Fitting a nanobody to an ArnR1-like winged helix-turn-helix domain

The surface this nanobody covers is a stretch of beta strands with neighbouring loops and helix edges, mixing hydrophobic side chains with polar ones. It belongs to an ArnR1-like winged helix-turn-helix domain-containing protein from a Thermoprotei archaeon. All structures and outcomes here are computed predictions, not measurements.

Target sequence: MRMREKHRDVHVAYEILEAIRKRQIATVRQVIKDTGLSSRTVVDYVRWLEEKGWIISQLVGRSKLMMLTDEGEAILEKLAEIITQFRGR

Starting nanobody: QVKLQESGGGLVQPGGSLRLSCASSVPLSRLTGVGWYRQAPGKQRELVAGIFLLGIIKYADSVKGRFTISRDDAKNTVFLQMNSLTTEDTAVYYCNARLNEDGDVLNYWGQGTQVTVSS

Numbering runs sequentially along each chain, without an antibody scheme. Substitutions are always in the binder, and each round is built on, and compared with, the best design so far.

Round 1 is p.Thr32Val + p.Asp102Gly. Thr32 in CDR1 rests against target Leu65, and the Asp102 backbone in CDR3 hydrogen-bonds to target Arg29. With this pair, the binder ends up binding better in the prediction, so both carry forward. Val32 reaches target Val60 as well as Leu65, while Gly102 keeps the backbone bond, although binder Asp104 loses its salt bridge to Arg29. Extra hydrophobic contact or a more flexible loop could explain the gain.

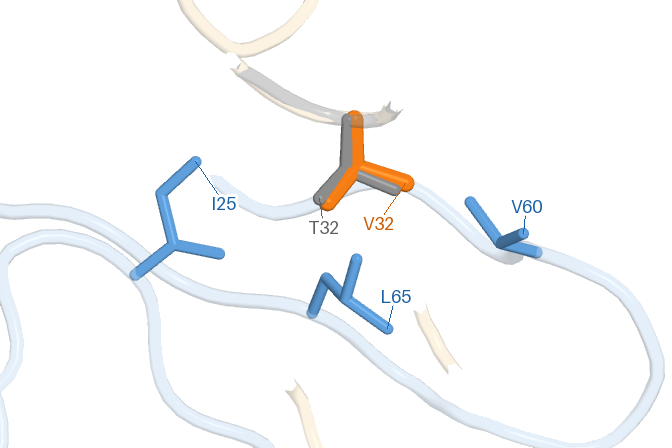
Here is p.Thr32Val near target Ile25, Val60 and Leu65, with the old side chain gray, the new one orange and target residues blue. Here and below, any dashes link polar atoms that lie close in one sampled model; the text follows the consensus of the predictions, so the two can differ.

Round 2, p.Val32Asp, puts a charge where valine meets target Val60 and Leu65. It makes for an essentially unchanged binder in the model, and valine stays. Asp32 touches only Leu65, so the Val60 contact seems to count for little.

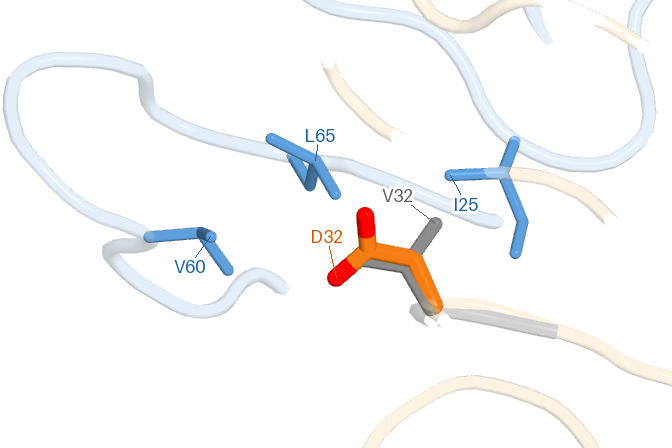
The substitution p.Val32Asp is shown with target Ile25, Val60 and Leu65.

Round 3 tries p.Gly33Asn + p.Leu53Val. Gly33 grazes target Ile25, while Leu53 in CDR2 nestles among target Ile25, Leu65, Met66 and Met67. Predicted binding is far inferior to the best design so far. No reliable complex emerges, so I can only guess that valine underfills the hydrophobic patch or asparagine crowds it.

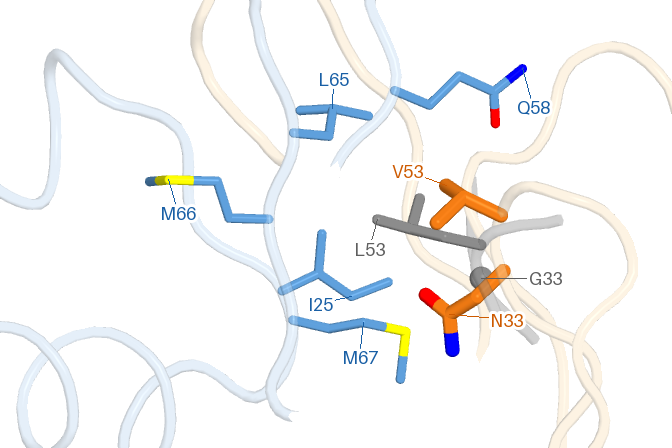
Target Ile25, Gln58, Leu65, Met66 and Met67 accompany p.Gly33Asn + p.Leu53Val.

Round 4 combines p.Leu53Ile + p.Lys58Tyr + p.Val105Ser. Besides Leu53's patch, this involves Lys58, which lies against target Met67, hydrogen-bonds to the Leu68 backbone and forms a salt bridge with Glu73. Val105 touches target Leu65 and bonds through its backbone to Gln30. The trio greatly weakens predicted binding. The binder cannot be placed with confidence, and altered hydrophobic shape or the missing charge could be responsible.

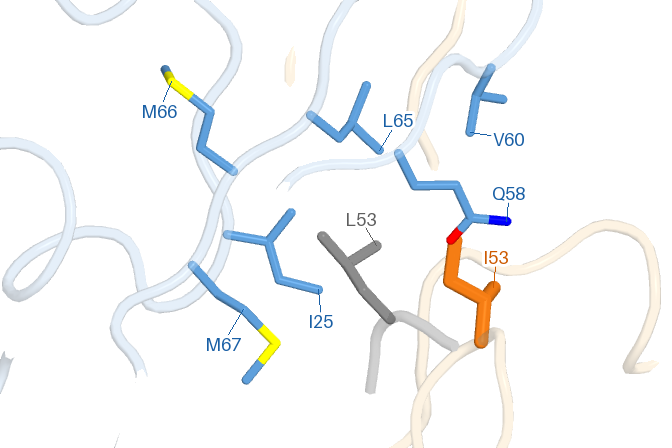
Laid onto the earlier design's pose, p.Leu53Ile appears with target Ile25, Val60 and Leu65 through Met67.

Round 5 is p.Phe52Tyr + p.Asp104Ser. Phe52 sits against target Gln24, Ile25 and Met67, and Asp104 against target Gln30. For this variant, computed affinity declines sharply. Both replacements keep those partners, and hydrogen bonds even appear elsewhere, so the contacts don't explain it. Burying the tyrosine hydroxyl or removing a negative charge near target Arg29 might be costly.

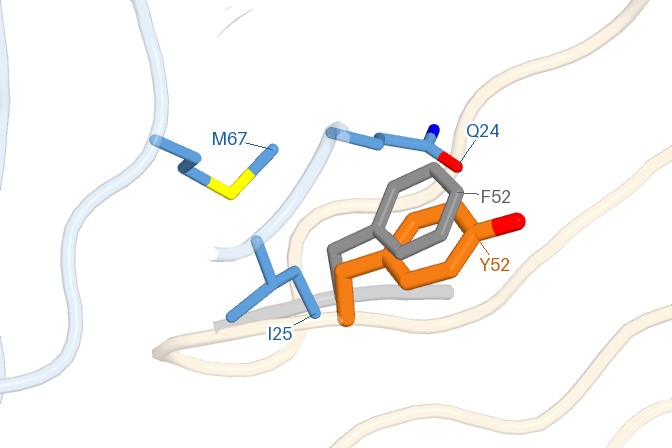
This view shows p.Phe52Tyr beside target Gln24, Ile25 and Met67.

Round 6 makes one substitution, p.Leu54Tyr, where leucine touches target Gln58 and bonds to it through the backbone. The binder ends up with better predicted binding, and tyrosine is kept. Tyr54 spreads across target Ile56, Ser57 and Gln58 and hydrogen-bonds to the Ser57 backbone, while binder Asp104 regains its salt bridge. A flat ring with a polar tip probably suits this strand, which offers both surface to cover and backbone to pair with.

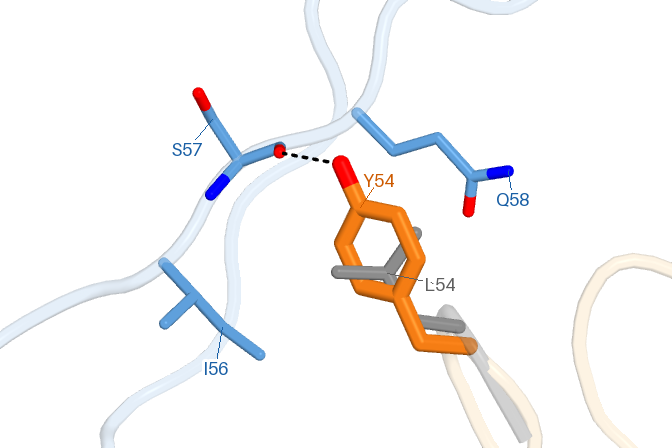
Target Ile56, Ser57 and Gln58 are drawn around p.Leu54Tyr.

Round 7, p.Leu53Trp, enlarges the residue facing target Ile25, Leu65, Met66 and Met67. This makes for a much worse binder in the model. Trp53 keeps those partners, adds target Ile56 and hydrogen-bonds to target Gln58, but binder Tyr54 loses its hold on Ile56 and Ser57. The indole seems to gain contacts by displacing its neighbour.

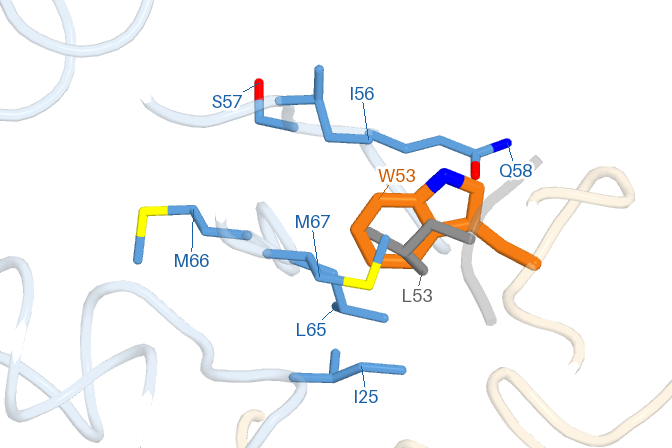
The substitution p.Leu53Trp appears with target Ile25, Ile56 through Gln58 and Leu65 through Met67.

Round 8 is p.Phe52Lys + p.Tyr54Ser, replacing the ring against target Gln24, Ile25 and Met67 and the ring along target Ile56 to Gln58. Binding is expected to be far inferior to the best design so far. The modelled placement is too uncertain to read, but lysine beside hydrophobic groups and a serine too short to span the strand are both plausible causes.

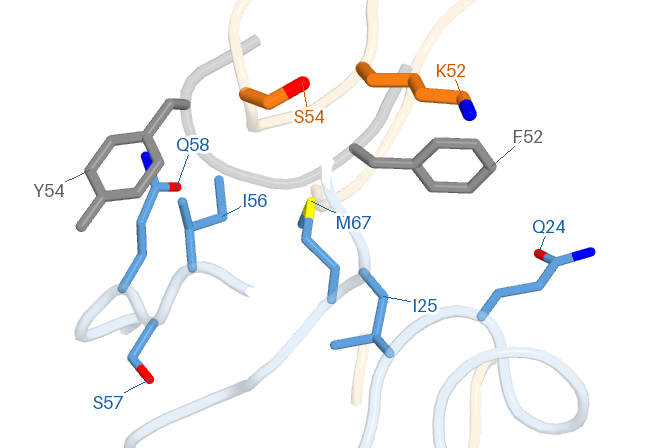
Target Gln24, Ile25, Ile56 through Gln58 and Met67 frame p.Phe52Lys + p.Tyr54Ser.

Round 9 tries p.Phe52Tyr + p.Asn100Gly. Phe52 has its usual partners, and Asn100 touches target Leu65 and hydrogen-bonds to the target Val60 backbone. The pair severely weakens modelled binding. Tyr52 again keeps phenylalanine's contacts, while Gly100 makes no lasting contact. Losing that CDR3 support may suffice, though tyrosine is suspect after appearing in both this variant and round 5.

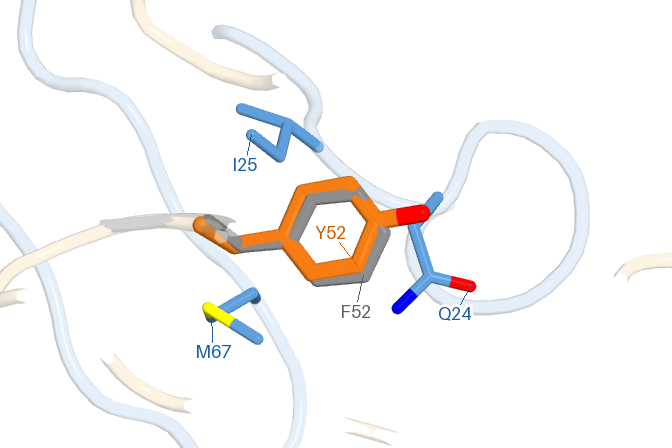
Here p.Phe52Tyr is drawn with target Gln24, Ile25 and Met67.

Round 10, p.Lys58Thr, shortens the side chain that reaches target Met67, Leu68 and Glu73. Predicted affinity declines. Thr58 has no stable contact with the target. Lysine likely works by laying its carbon chain along the methionine and delivering its amine to the backbone and the glutamate, which threonine cannot do.

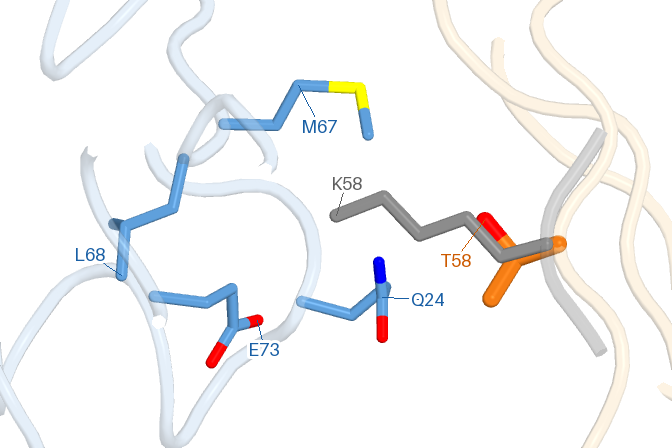
The substitution p.Lys58Thr is shown near target Gln24, Met67, Leu68 and Glu73.

Round 11 reworks CDR3 with p.Arg98Lys + p.Leu99Lys + p.Asn100His. Arg98 leans on target Gln24 and Ile25, Leu99 has no regular partner, and Asn100 meets target Val60 and Leu65. The binder ends up binding better in the calculation, and all three carry forward. Lys98 keeps arginine's partners and adds a hydrogen bond to the target Arg23 backbone. His100 contacts target Val60, Ser63 and Leu65 and hydrogen-bonds to Ser63, while Lys99 stays out of contact. Histidine's polar ring looks well matched to that mixed surface, but the credit cannot be divided.

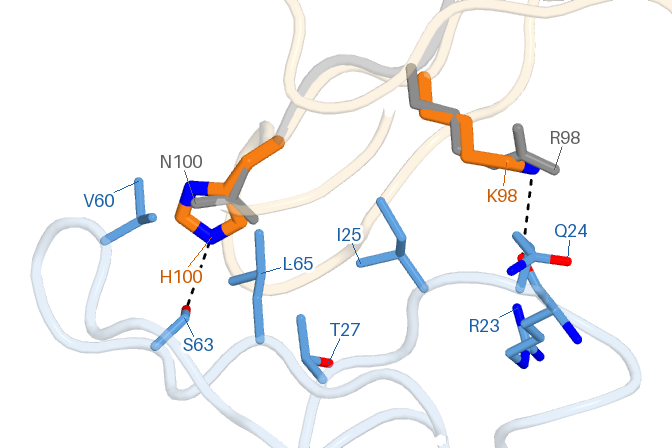
Target Arg23, Gln24, Ile25, Thr27, Val60, Ser63 and Leu65 surround p.Arg98Lys + p.Asn100His.

Round 12 is p.Gly33Met + p.Tyr54Ser, changing the glycine near target Ile25 and the tyrosine on the target strand. It makes for a far worse predicted binder. Met33 finds no steady partner, Ser54 only brushes target Gln58, and binder Leu53 loses target Ile25, Leu65 and Met66. Added bulk, the missing ring or both may unseat CDR2.

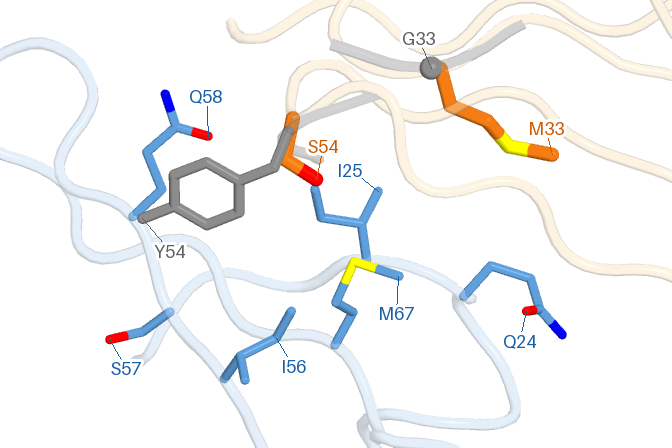
This is p.Gly33Met + p.Tyr54Ser with target Gln24, Ile25, Ile56 through Gln58 and Met67.

Round 13 tests p.Leu53His + p.Asp104His. Leu53 fills its hydrophobic patch, and Asp104 pairs with target Arg29 and touches Gln30. Modelled binding falls far below the best design so far. His53 leaves the patch to hydrogen-bond with target Gln58, binder Tyr54 loses target Ser57, and His104 keeps its neighbours without the salt bridge. The new polar bond apparently cannot repay those losses.

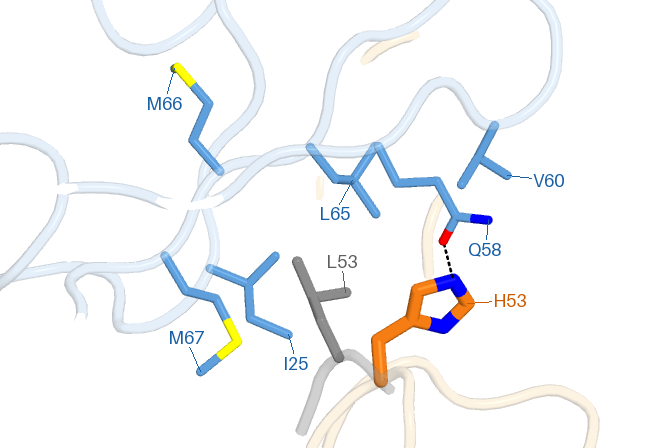
The substitution p.Leu53His appears with target Ile25, Gln58, Val60 and Leu65 through Met67.

Round 14 combines p.Gly33Ala + p.Tyr54Gln + p.His100Phe, at residues facing target Ile25, Ile56 to Gln58, and Val60, Ser63 and Leu65 respectively. Together they greatly weaken computed binding. Ala33 still just skims Ile25, and Gln54 hardly reaches the strand. Phe100 adds target Thr27 but cannot hydrogen-bond to Ser63, and binder Gly103 loses its backbone bond to Thr27. Poorer strand coverage and lost hydrogen bonds probably both matter.

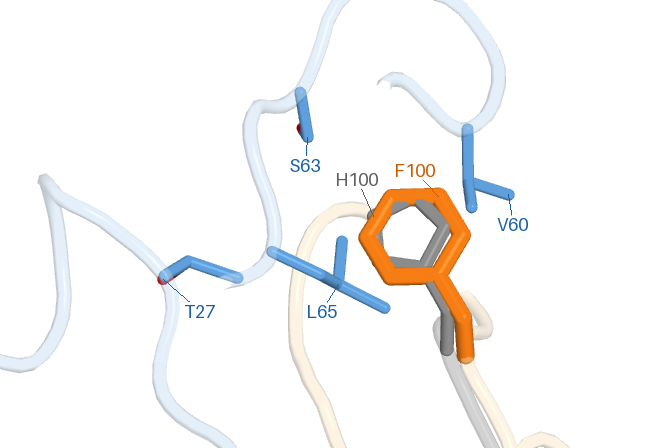
Target Thr27, Val60, Ser63 and Leu65 are drawn around p.His100Phe.

Round 15 is p.Leu53Val + p.Gly102Ala + p.Val105Ala. Leu53 occupies its patch, Gly102 grazes target Arg29, and Val105 meets target Leu65 and Gln30. Predicted affinity drops steeply. Val53 is left with only a faint touch on target Gln58. Ala102 and Ala105 make backbone bonds to Arg29 and Gln30, but Ala105 no longer reaches Leu65. Stripping hydrophobic cover from around Leu65 is the likely problem.

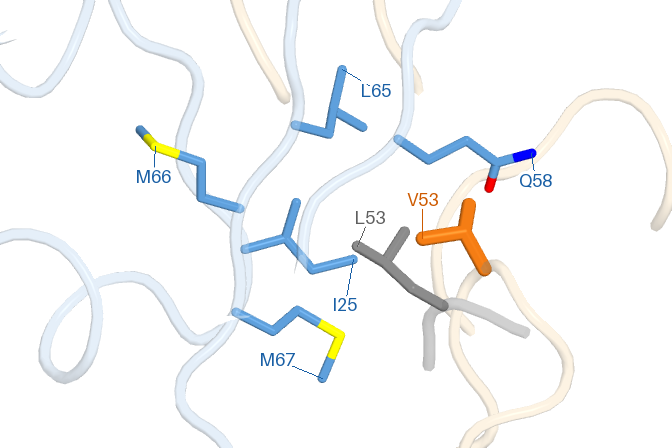
Here p.Leu53Val is shown with target Ile25, Gln58, Leu65, Met66 and Met67.

Round 16 tries p.Leu53His + p.Lys98Arg, changing the leucine in the patch and the lysine that meets target Arg23, Gln24 and Ile25. The binder ends up with far worse predicted binding, and no dependable complex forms in the model. Since earlier designs accommodate Arg98, histidine is the likelier cause.

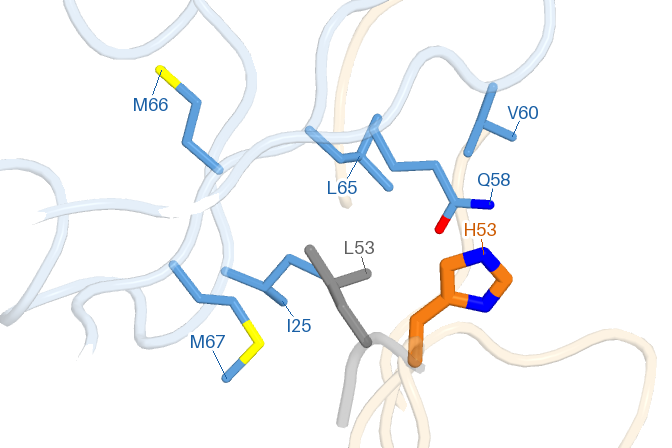
Target Ile25, Gln58, Val60, Leu65, Met66 and Met67 accompany p.Leu53His.

The best design overall comes from round 11 and carries p.Thr32Val + p.Leu54Tyr + p.Arg98Lys + p.Leu99Lys + p.Asn100His + p.Asp102Gly. It is predicted to bind far better than the starting nanobody, with a confidently modelled interface.

Final nanobody: QVKLQESGGGLVQPGGSLRLSCASSVPLSRLVGVGWYRQAPGKQRELVAGIFLYGIIKYADSVKGRFTISRDDAKNTVFLQMNSLTTEDTAVYYCNAKKHEGGDVLNYWGQGTQVTVSS

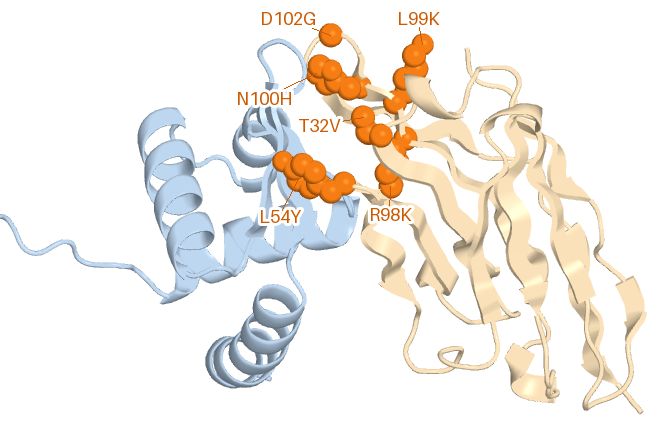
The final complex has the target pale blue, the binder pale orange and side chains differing from the start as orange spheres.

So what does this target want? The predictions favor a hydrophobic centre, with binder Phe52 and Leu53 covering target Ile25 and Leu65 to Met67, supported by binder Val105. Leucine's fit looks particular: every variant replacing it fares far worse, although only tryptophan is tested alone. Beside it, they favor tyrosine at binder position 54 for the target strand, and a long, positive lysine at 58 for target Glu73. In CDR3, the favored combination is Lys98 reaching the target Arg23 backbone, His100 bonding to target Ser63 and Asp104 facing target Arg29.

Binder position 32 appears tolerant. The predictions argue against bulk at binder position 53 and a short side chain at 58. Less certainly, because these come only in combinations, they discourage smaller or polar residues at 53, polar groups at 52, losing the ring at 54 and enlarging Gly33.